# Designing a minibinder against a DUF4440 domain

How does a small helical protein grip a surface where alanines and a leucine lie among charged side chains? Nonpolar groups favor being covered, while charges need water or a partner, and a binder must accommodate both. This is the problem posed by our site on a DUF4440 domain-containing protein from Geodermatophilaceae.

Target sequence: MTSAHPYDAQIRALYAQFLDGWNRRSGAAVAAAFADDGDIIGYDGTHHHGRLAIAADFRQIFASHQTATYIAVIRSVRPVAPGVAVLLAHAGMIPPGDNDIHPRYHTVHTVIAVDEGAGRWRISLLQATPAAWHQHPEAREALTQELRGLLAPQ

Starting binder, 69 residues: SDDDDEDDSAAARAEFRRLLARALELKRERDASGGDDDDARAELKEIADYIKRKLGGRRYKRLIRALNR

Predicted complex (target, then binder):
Amino acid sequence: MTSAHPYDAQIRALYAQFLDGWNRRSGAAVAAAFADDGDIIGYDGTHHHGRLAIAADFRQIFASHQTATYIAVIRSVRPVAPGVAVLLAHAGMIPPGDNDIHPRYHTVHTVIAVDEGAGRWRISLLQATPAAWHQHPEAREALTQELRGLLAPQ
Amino acid sequence: SDDDDEDDSAAARAEFRRLLARALELKRERDASGGDDDDARAELKEIADYIKRKLGGRRYKRLIRALNR
Repeated sequence: MTSAHPYDAQIRALYAQFLDGWNRRSGAAVAAAFADDGDIIGYDGTHHHGRLAIAADFRQIFASHQTATYIAVIRSVRPVAPGVAVLLAHAGMIPPGDNDIHPRYHTVHTVIAVDEGAGRWRISLLQATPAAWHQHPEAREALTQELRGLLAPQ
Repeated sequence: SDDDDEDDSAAARAEFRRLLARALELKRERDASGGDDDDARAELKEIADYIKRKLGGRRYKRLIRALNR
């Protein structure tokens, strides 16, 4: 068993913090995972630049819209330079008022995490990309079943 | 300490004015809800922490005084 990196757990925790903020529909909780100049590019292609803009914009989004709940699996956390790492995840969404994953909304999350000094990691960029697996039913089904396994105690 | 090391650039002054205006807006929203707006309180805290870290302690104190009026 190899422990990949001294920051692996912290970076995974930042992503978990983002998901928790989104699922609690709290703009400030979402923003807290981000660097002061951090960026989100949302599933719909909108761009939010800066920790304070993320807090304000997501507070407005959550106040104005019903939002889906994320469930995700982290695929990797990989250092790419001193103080810089990339986290890749697959995510699914449970639409508002629903209790199950809707396969049409599968998403790839790409996260660039940076050390701001003294091991204080923050998200520099999170990009959500719709998974184009709409044309690949086997891949879509495999991810759907994996995520459902995380939801349901069987 | 929060003494005389504030950045006095035009950009820093403009950023402070914008953040102060936002904070006062959030205060008005929170007051209109009878103080029951945890999201507004959390965003106010993010603004206050940012101002203290990036714009200086004197501006932070100005923010706090403005919010307490």

All structures here are computed, and every change in binding reflects how a structure prediction model rates the variant's interface, with nothing measured.

The site is mostly helical, including target A28, R51, L52, A55, A56 and R59, with target S26 and D36 in loops. The binder presents two helices and a connecting loop. Each candidate is made from, and compared with, the best design so far. All mutations are in the binder.

## R22E and E43D

This pair is expected to reduce affinity sharply. Binder R22, in the first helix, sits near target R59, a like charge, while binder E43, in the second, lies against target A55 and A56. Glutamate at 22 might relieve repulsion, but aspartate at 43 offers less carbon to cover the alanines. The model cannot place the candidate reliably, and neither mutation can be blamed individually.

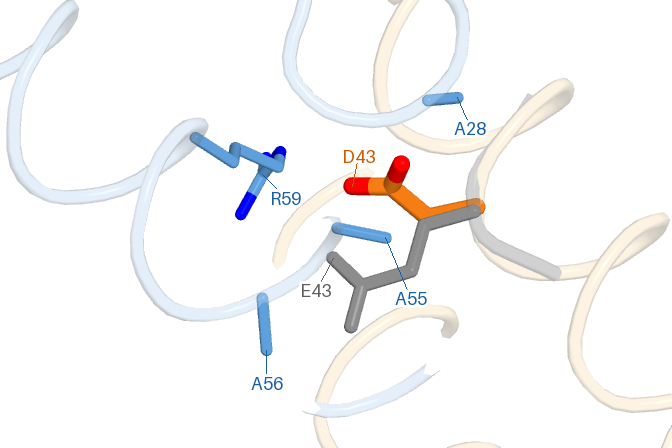
E43D, laid onto the earlier pose near target A28, A55, A56 and R59, with the old side chain gray, the new one orange and the target's residues blue. The close-ups each come from a single predicted structure, whose polar contacts are dashed; the text follows the consensus of the predictions, so the two can differ.

## L26E

With L26E, the design is expected to be a much weaker binder. The first-helix leucine rests against target R59. Glutamate could in principle pair with that arginine, yet no dependable binding arrangement emerges. Arginine also has a hydrocarbon stem, and nonpolar contact may be what suits this position.

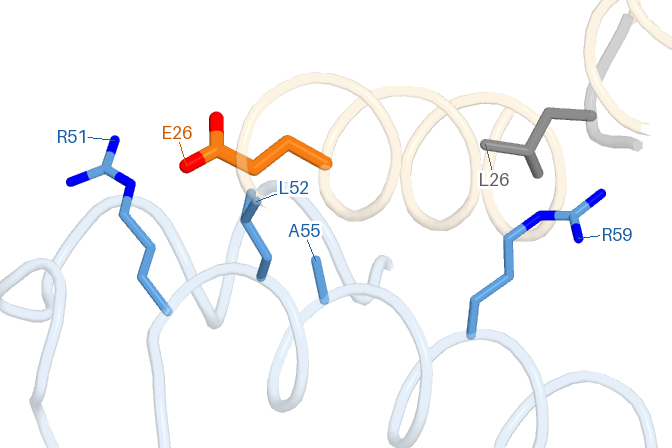
L26E, superimposed on the earlier pose, with target R51, L52, A55 and R59.

## K54Y

A large drop in affinity is expected from K54Y. Binder K54, in the second helix, forms a salt bridge, a close pairing of opposite charges, with target D36. Tyrosine is neutral and bulky, and the binder's placement becomes uncertain. Either the lost charge or the added ring could be responsible.

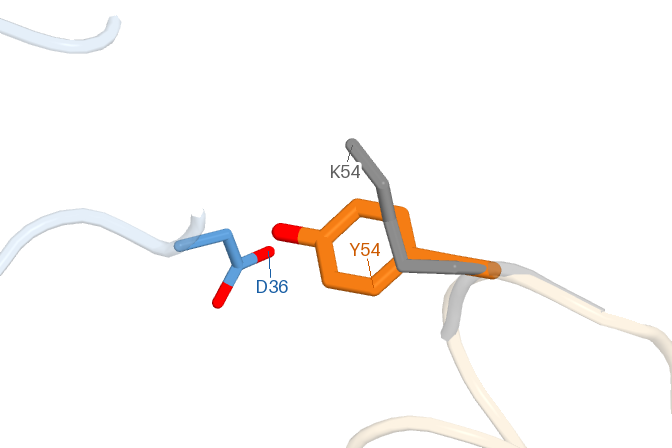
K54Y, laid onto the earlier pose, beside target D36.

## R53L

R53L is expected to make a far weaker binder. This second-helix arginine also pairs with target D36, though it lies near the positive target R51. Leucine removes both attraction and repulsion, and the model finds no convincing complex. The salt bridge plausibly outweighs the cost of the neighboring charge.

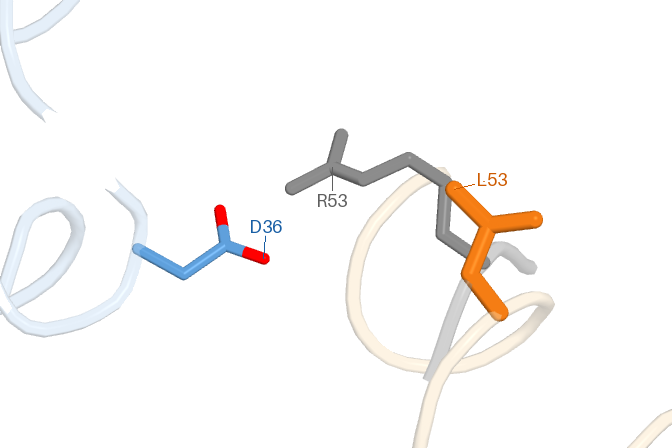
R53L beside target D36.

## R22F

Phenylalanine at 22 is expected to reduce affinity greatly. It removes the like-charge encounter between binder R22 and target R59, but leaves the docking unresolved. Both candidates that replace R22 fare badly, so the arginine may contribute something that its charge alone does not reveal.

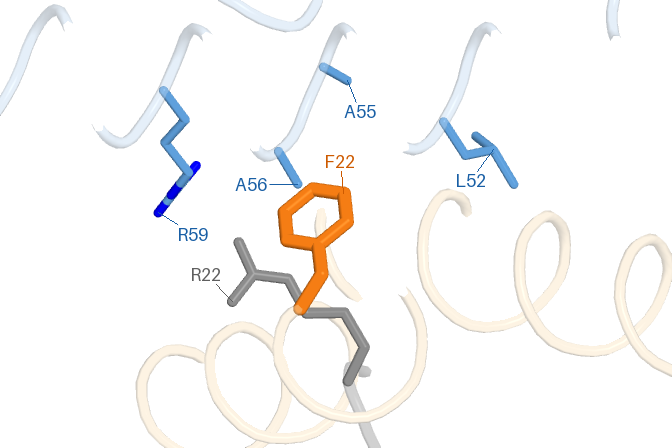
R22F with target L52, A55, A56 and R59.

## G34D and A40L

Together, these mutations are expected to leave affinity about unchanged. Binder position 34, in the loop, makes no lasting target contact as glycine or aspartate. In the second helix, A40 only grazes target R59, whereas leucine settles against it. The added contact brings no net gain in this pairing, and neither mutation is kept.

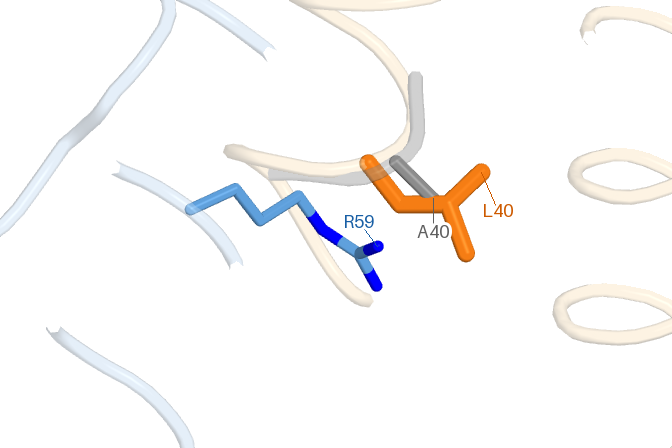
A40L next to target R59.

## A40D and E43M

This candidate is expected to be a much weaker binder. Aspartate puts a negative charge where binder A40 brushes target R59, and methionine replaces the glutamate covering target A55 and A56. Both look chemically reasonable, but the model cannot settle on a binding mode, and their effects cannot be separated.

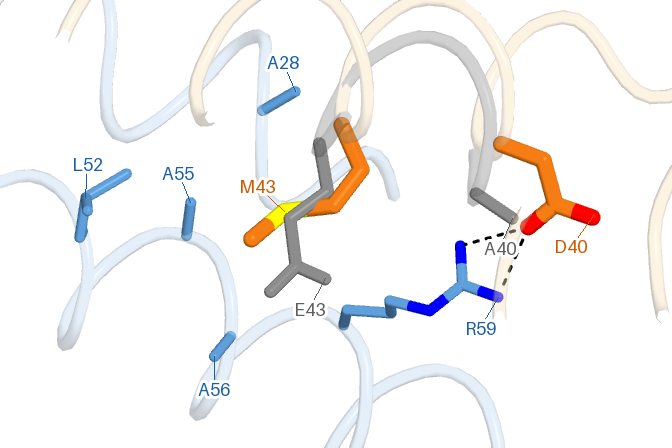
E43M and A40D with target A28, L52, A55, A56 and R59.

## L26F

L26F is expected to cut affinity substantially. Phenylalanine preserves the nonpolar character of the leucine lying on target R59, yet the complex is no longer predicted with confidence. Since glutamate also fares badly, position 26 seems to depend on leucine's size and shape as well as its greasiness.

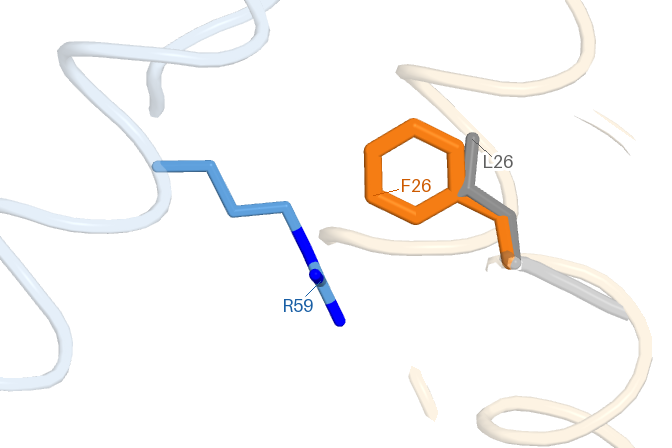
L26F, superimposed on the earlier pose, beside target R59.

## R53K and K54R

Exchanging these residues is expected to reduce affinity severely. Both originals form salt bridges with target D36, and both replacements remain positive, but no trustworthy pose results. Lysine and arginine differ in reach and hydrogen-bonding geometry, which may matter at either position or both.

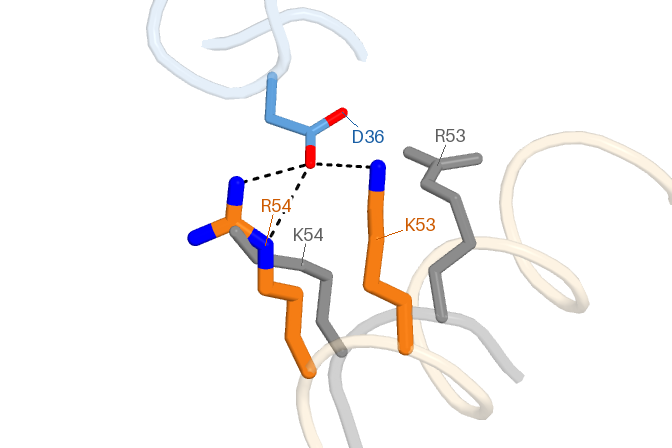
R53K and K54R with target D36.

## L19Y and D39S

A weaker binder is expected from this pair. In the first helix, tyrosine contacts target L52 as leucine did. In the second, binder D39 only skims target R25, S26 and R59, while serine lies against R59 and hydrogen-bonds to it. Binder E46 gains contact with target A28, and binder E43 shifts from target A55 toward R59. Uncovering A55 or removing a negative charge may be costly, but the cause is not isolated. The starting design remains the best design so far.

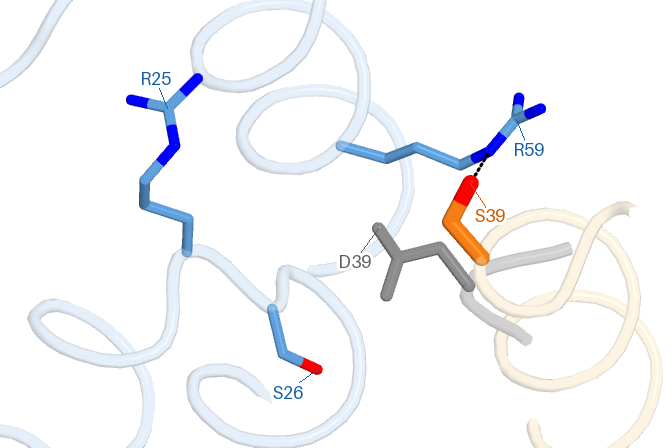
D39S with target R25, S26 and R59.

## R41K

R41K is expected to enhance affinity. Neither arginine nor lysine at this second-helix position touches the target consistently, so the contacts do not explain the gain. The candidate becomes the best design so far.

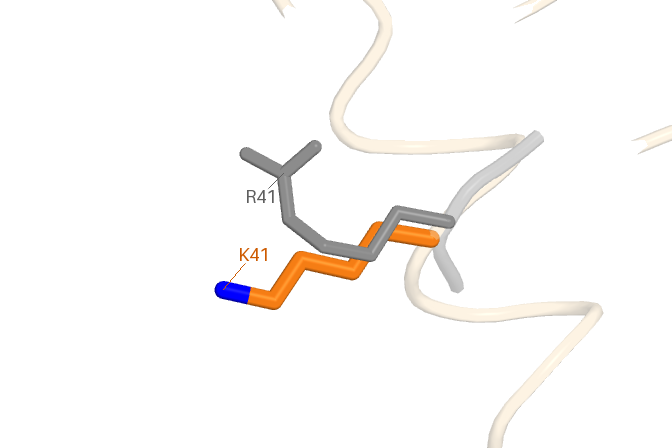
R41K, with no target residue close enough to be drawn.

## R30Y and A42L

With these mutations, the design is expected to be a stronger binder. Position 30, in the first helix, has no persistent target contact before or after. In the second helix, A42 grazes target A28, and leucine lightly touches both target S26 and A28. A little extra coverage may help, but neither mutation can take the credit alone. Both are carried forward with R41K.

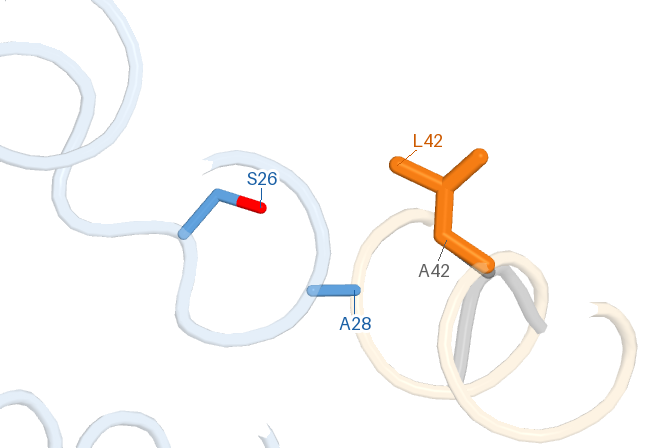
A42L near target S26 and A28.

## E43P

Affinity is expected to fall steeply with E43P. Proline removes the glutamate side chain resting on target A55 and A56, and lacks the backbone NH that a helix uses for hydrogen bonding. The model loses confidence in the complex, perhaps through lost packing, a distorted helix or both.

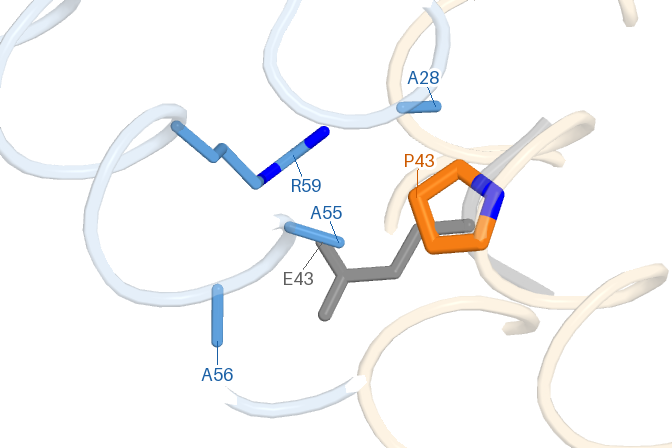
E43P with target A28, A55, A56 and R59.

## E46W

E46W is expected to give a far weaker binder. The second-helix glutamate forms a salt bridge with target R51, while tryptophan spreads across target A28, A31, A32, R51 and A55. Elsewhere, binder L19 leaves target L52. Binder D39 gains contact with target A28 but loses its contact with target S26 and its hydrogen bond to the target's G27 backbone. The large ring appears to win local contact by displacing the rest of the interface.

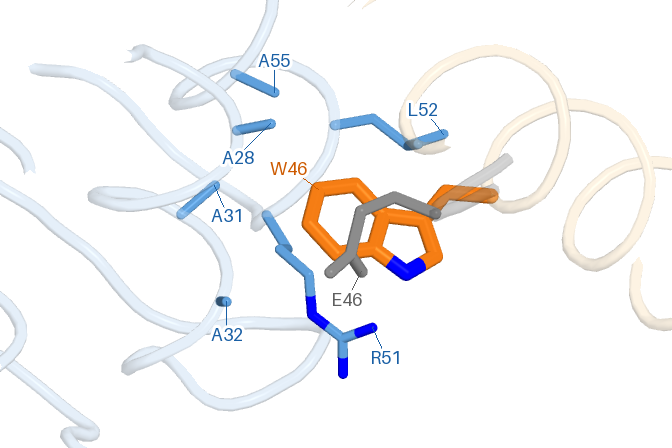
E46W with target A28, A31, A32, R51, L52 and A55.

## E46L

Leucine at the same position is expected to enhance affinity. It trades the salt bridge with target R51 for packing against target A28 and R51, and binder L42 now reaches target A29. A moderate nonpolar side chain apparently covers this patch without tryptophan's disruption.

The gain comes even though binder R53 comes close to the like-charged target R51 and binder K54 loses its salt bridge with target D36. That bridge is therefore dispensable here, and its loss may not fully explain the K54Y result. E46L joins the best design so far.

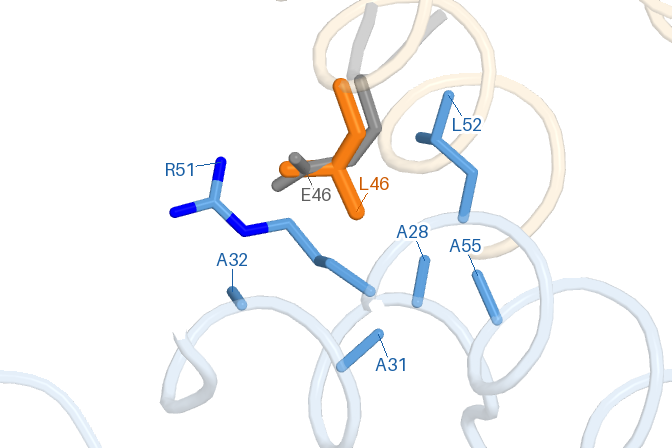
E46L with target A28, A31, A32, R51, L52 and A55.

## D37W and E43F

These aromatic mutations are expected to reduce affinity drastically. Tryptophan removes the salt bridge between binder D37, in the loop, and target R59. Phenylalanine puts a ring where binder E43 meets target A55. The model offers no reliable placement, and lost charge or crowding at either position could be the cause.

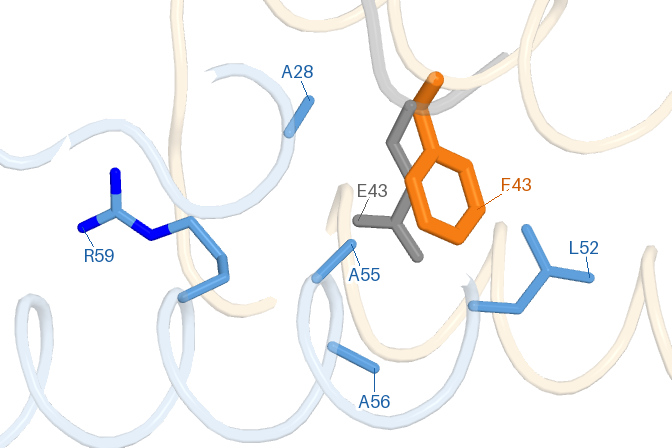
E43F with target A28, L52, A55, A56 and R59.

## I47F

The I47F candidate is expected to be a much weaker binder. Phenylalanine in the second helix contacts target L52, as isoleucine does, and binder R22 moves away from target R59. These contacts do not account for so large a loss, though the ring may fit less well between the helices and the target.

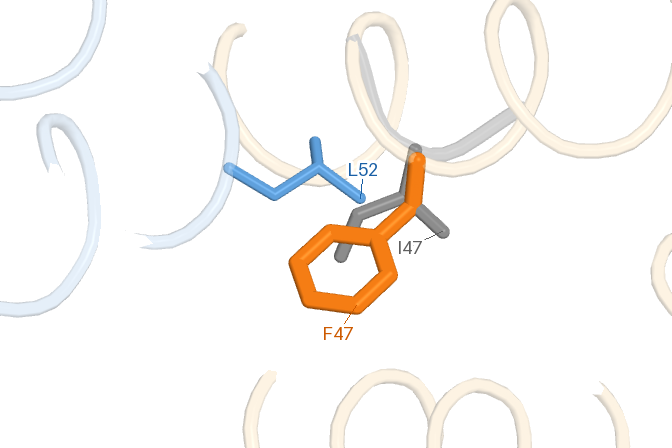
I47F beside target L52.

## What this target wants from a binder

The best design overall carries R30Y, R41K, A42L and E46L, and is expected to be a far stronger binder than the start, with a confidently predicted interface.

Final sequence: SDDDDEDDSAAARAEFRRLLARALELKREYDASGGDDDDAKLELKLIADYIKRKLGGRRYKRLIRALNR

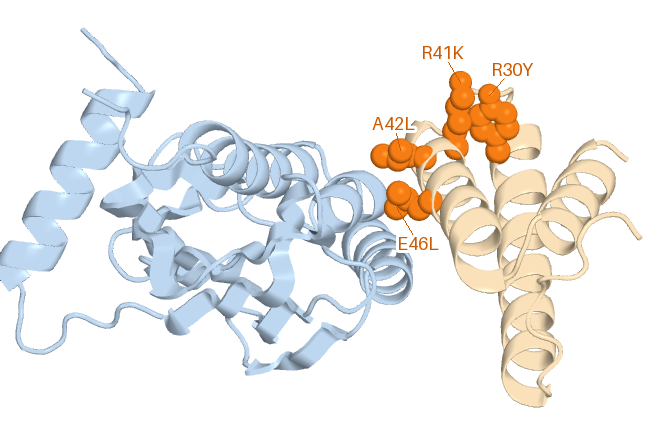
The whole final complex, with the target pale blue, the binder pale orange and the side chains that differ from the start as orange spheres.

The predictions favor moderately sized nonpolar side chains over the target's nonpolar surface. Binder L42 covers target A28 and A29, and binder L46 covers target A28 and R51. Binder L19, I47 and Y50 gather around target L52.

They also favor polar partners around that patch. Target R59 pairs with binder E29, D37 and D39, while binder L26 rests against it. Binder D39 also hydrogen-bonds to target S26 and the backbone of target G27 and A28. Target D36 pairs with binder R53 and contacts binder Y50. Several of these roles come from the modelled structure and were never tested singly.

The predictions favor keeping binder R22 against target A56, despite the nearby like charge, and binder E43 against target A55. Every candidate altering position 43 fares badly, although only proline is tested alone. They disfavor the aromatic replacements tried at binder 22, 26, 46, 47 and 54, as well as glutamate at 26 and leucine at 53. At this site, added bulk or an apparent fix for a charge is favored only when the surrounding fit survives.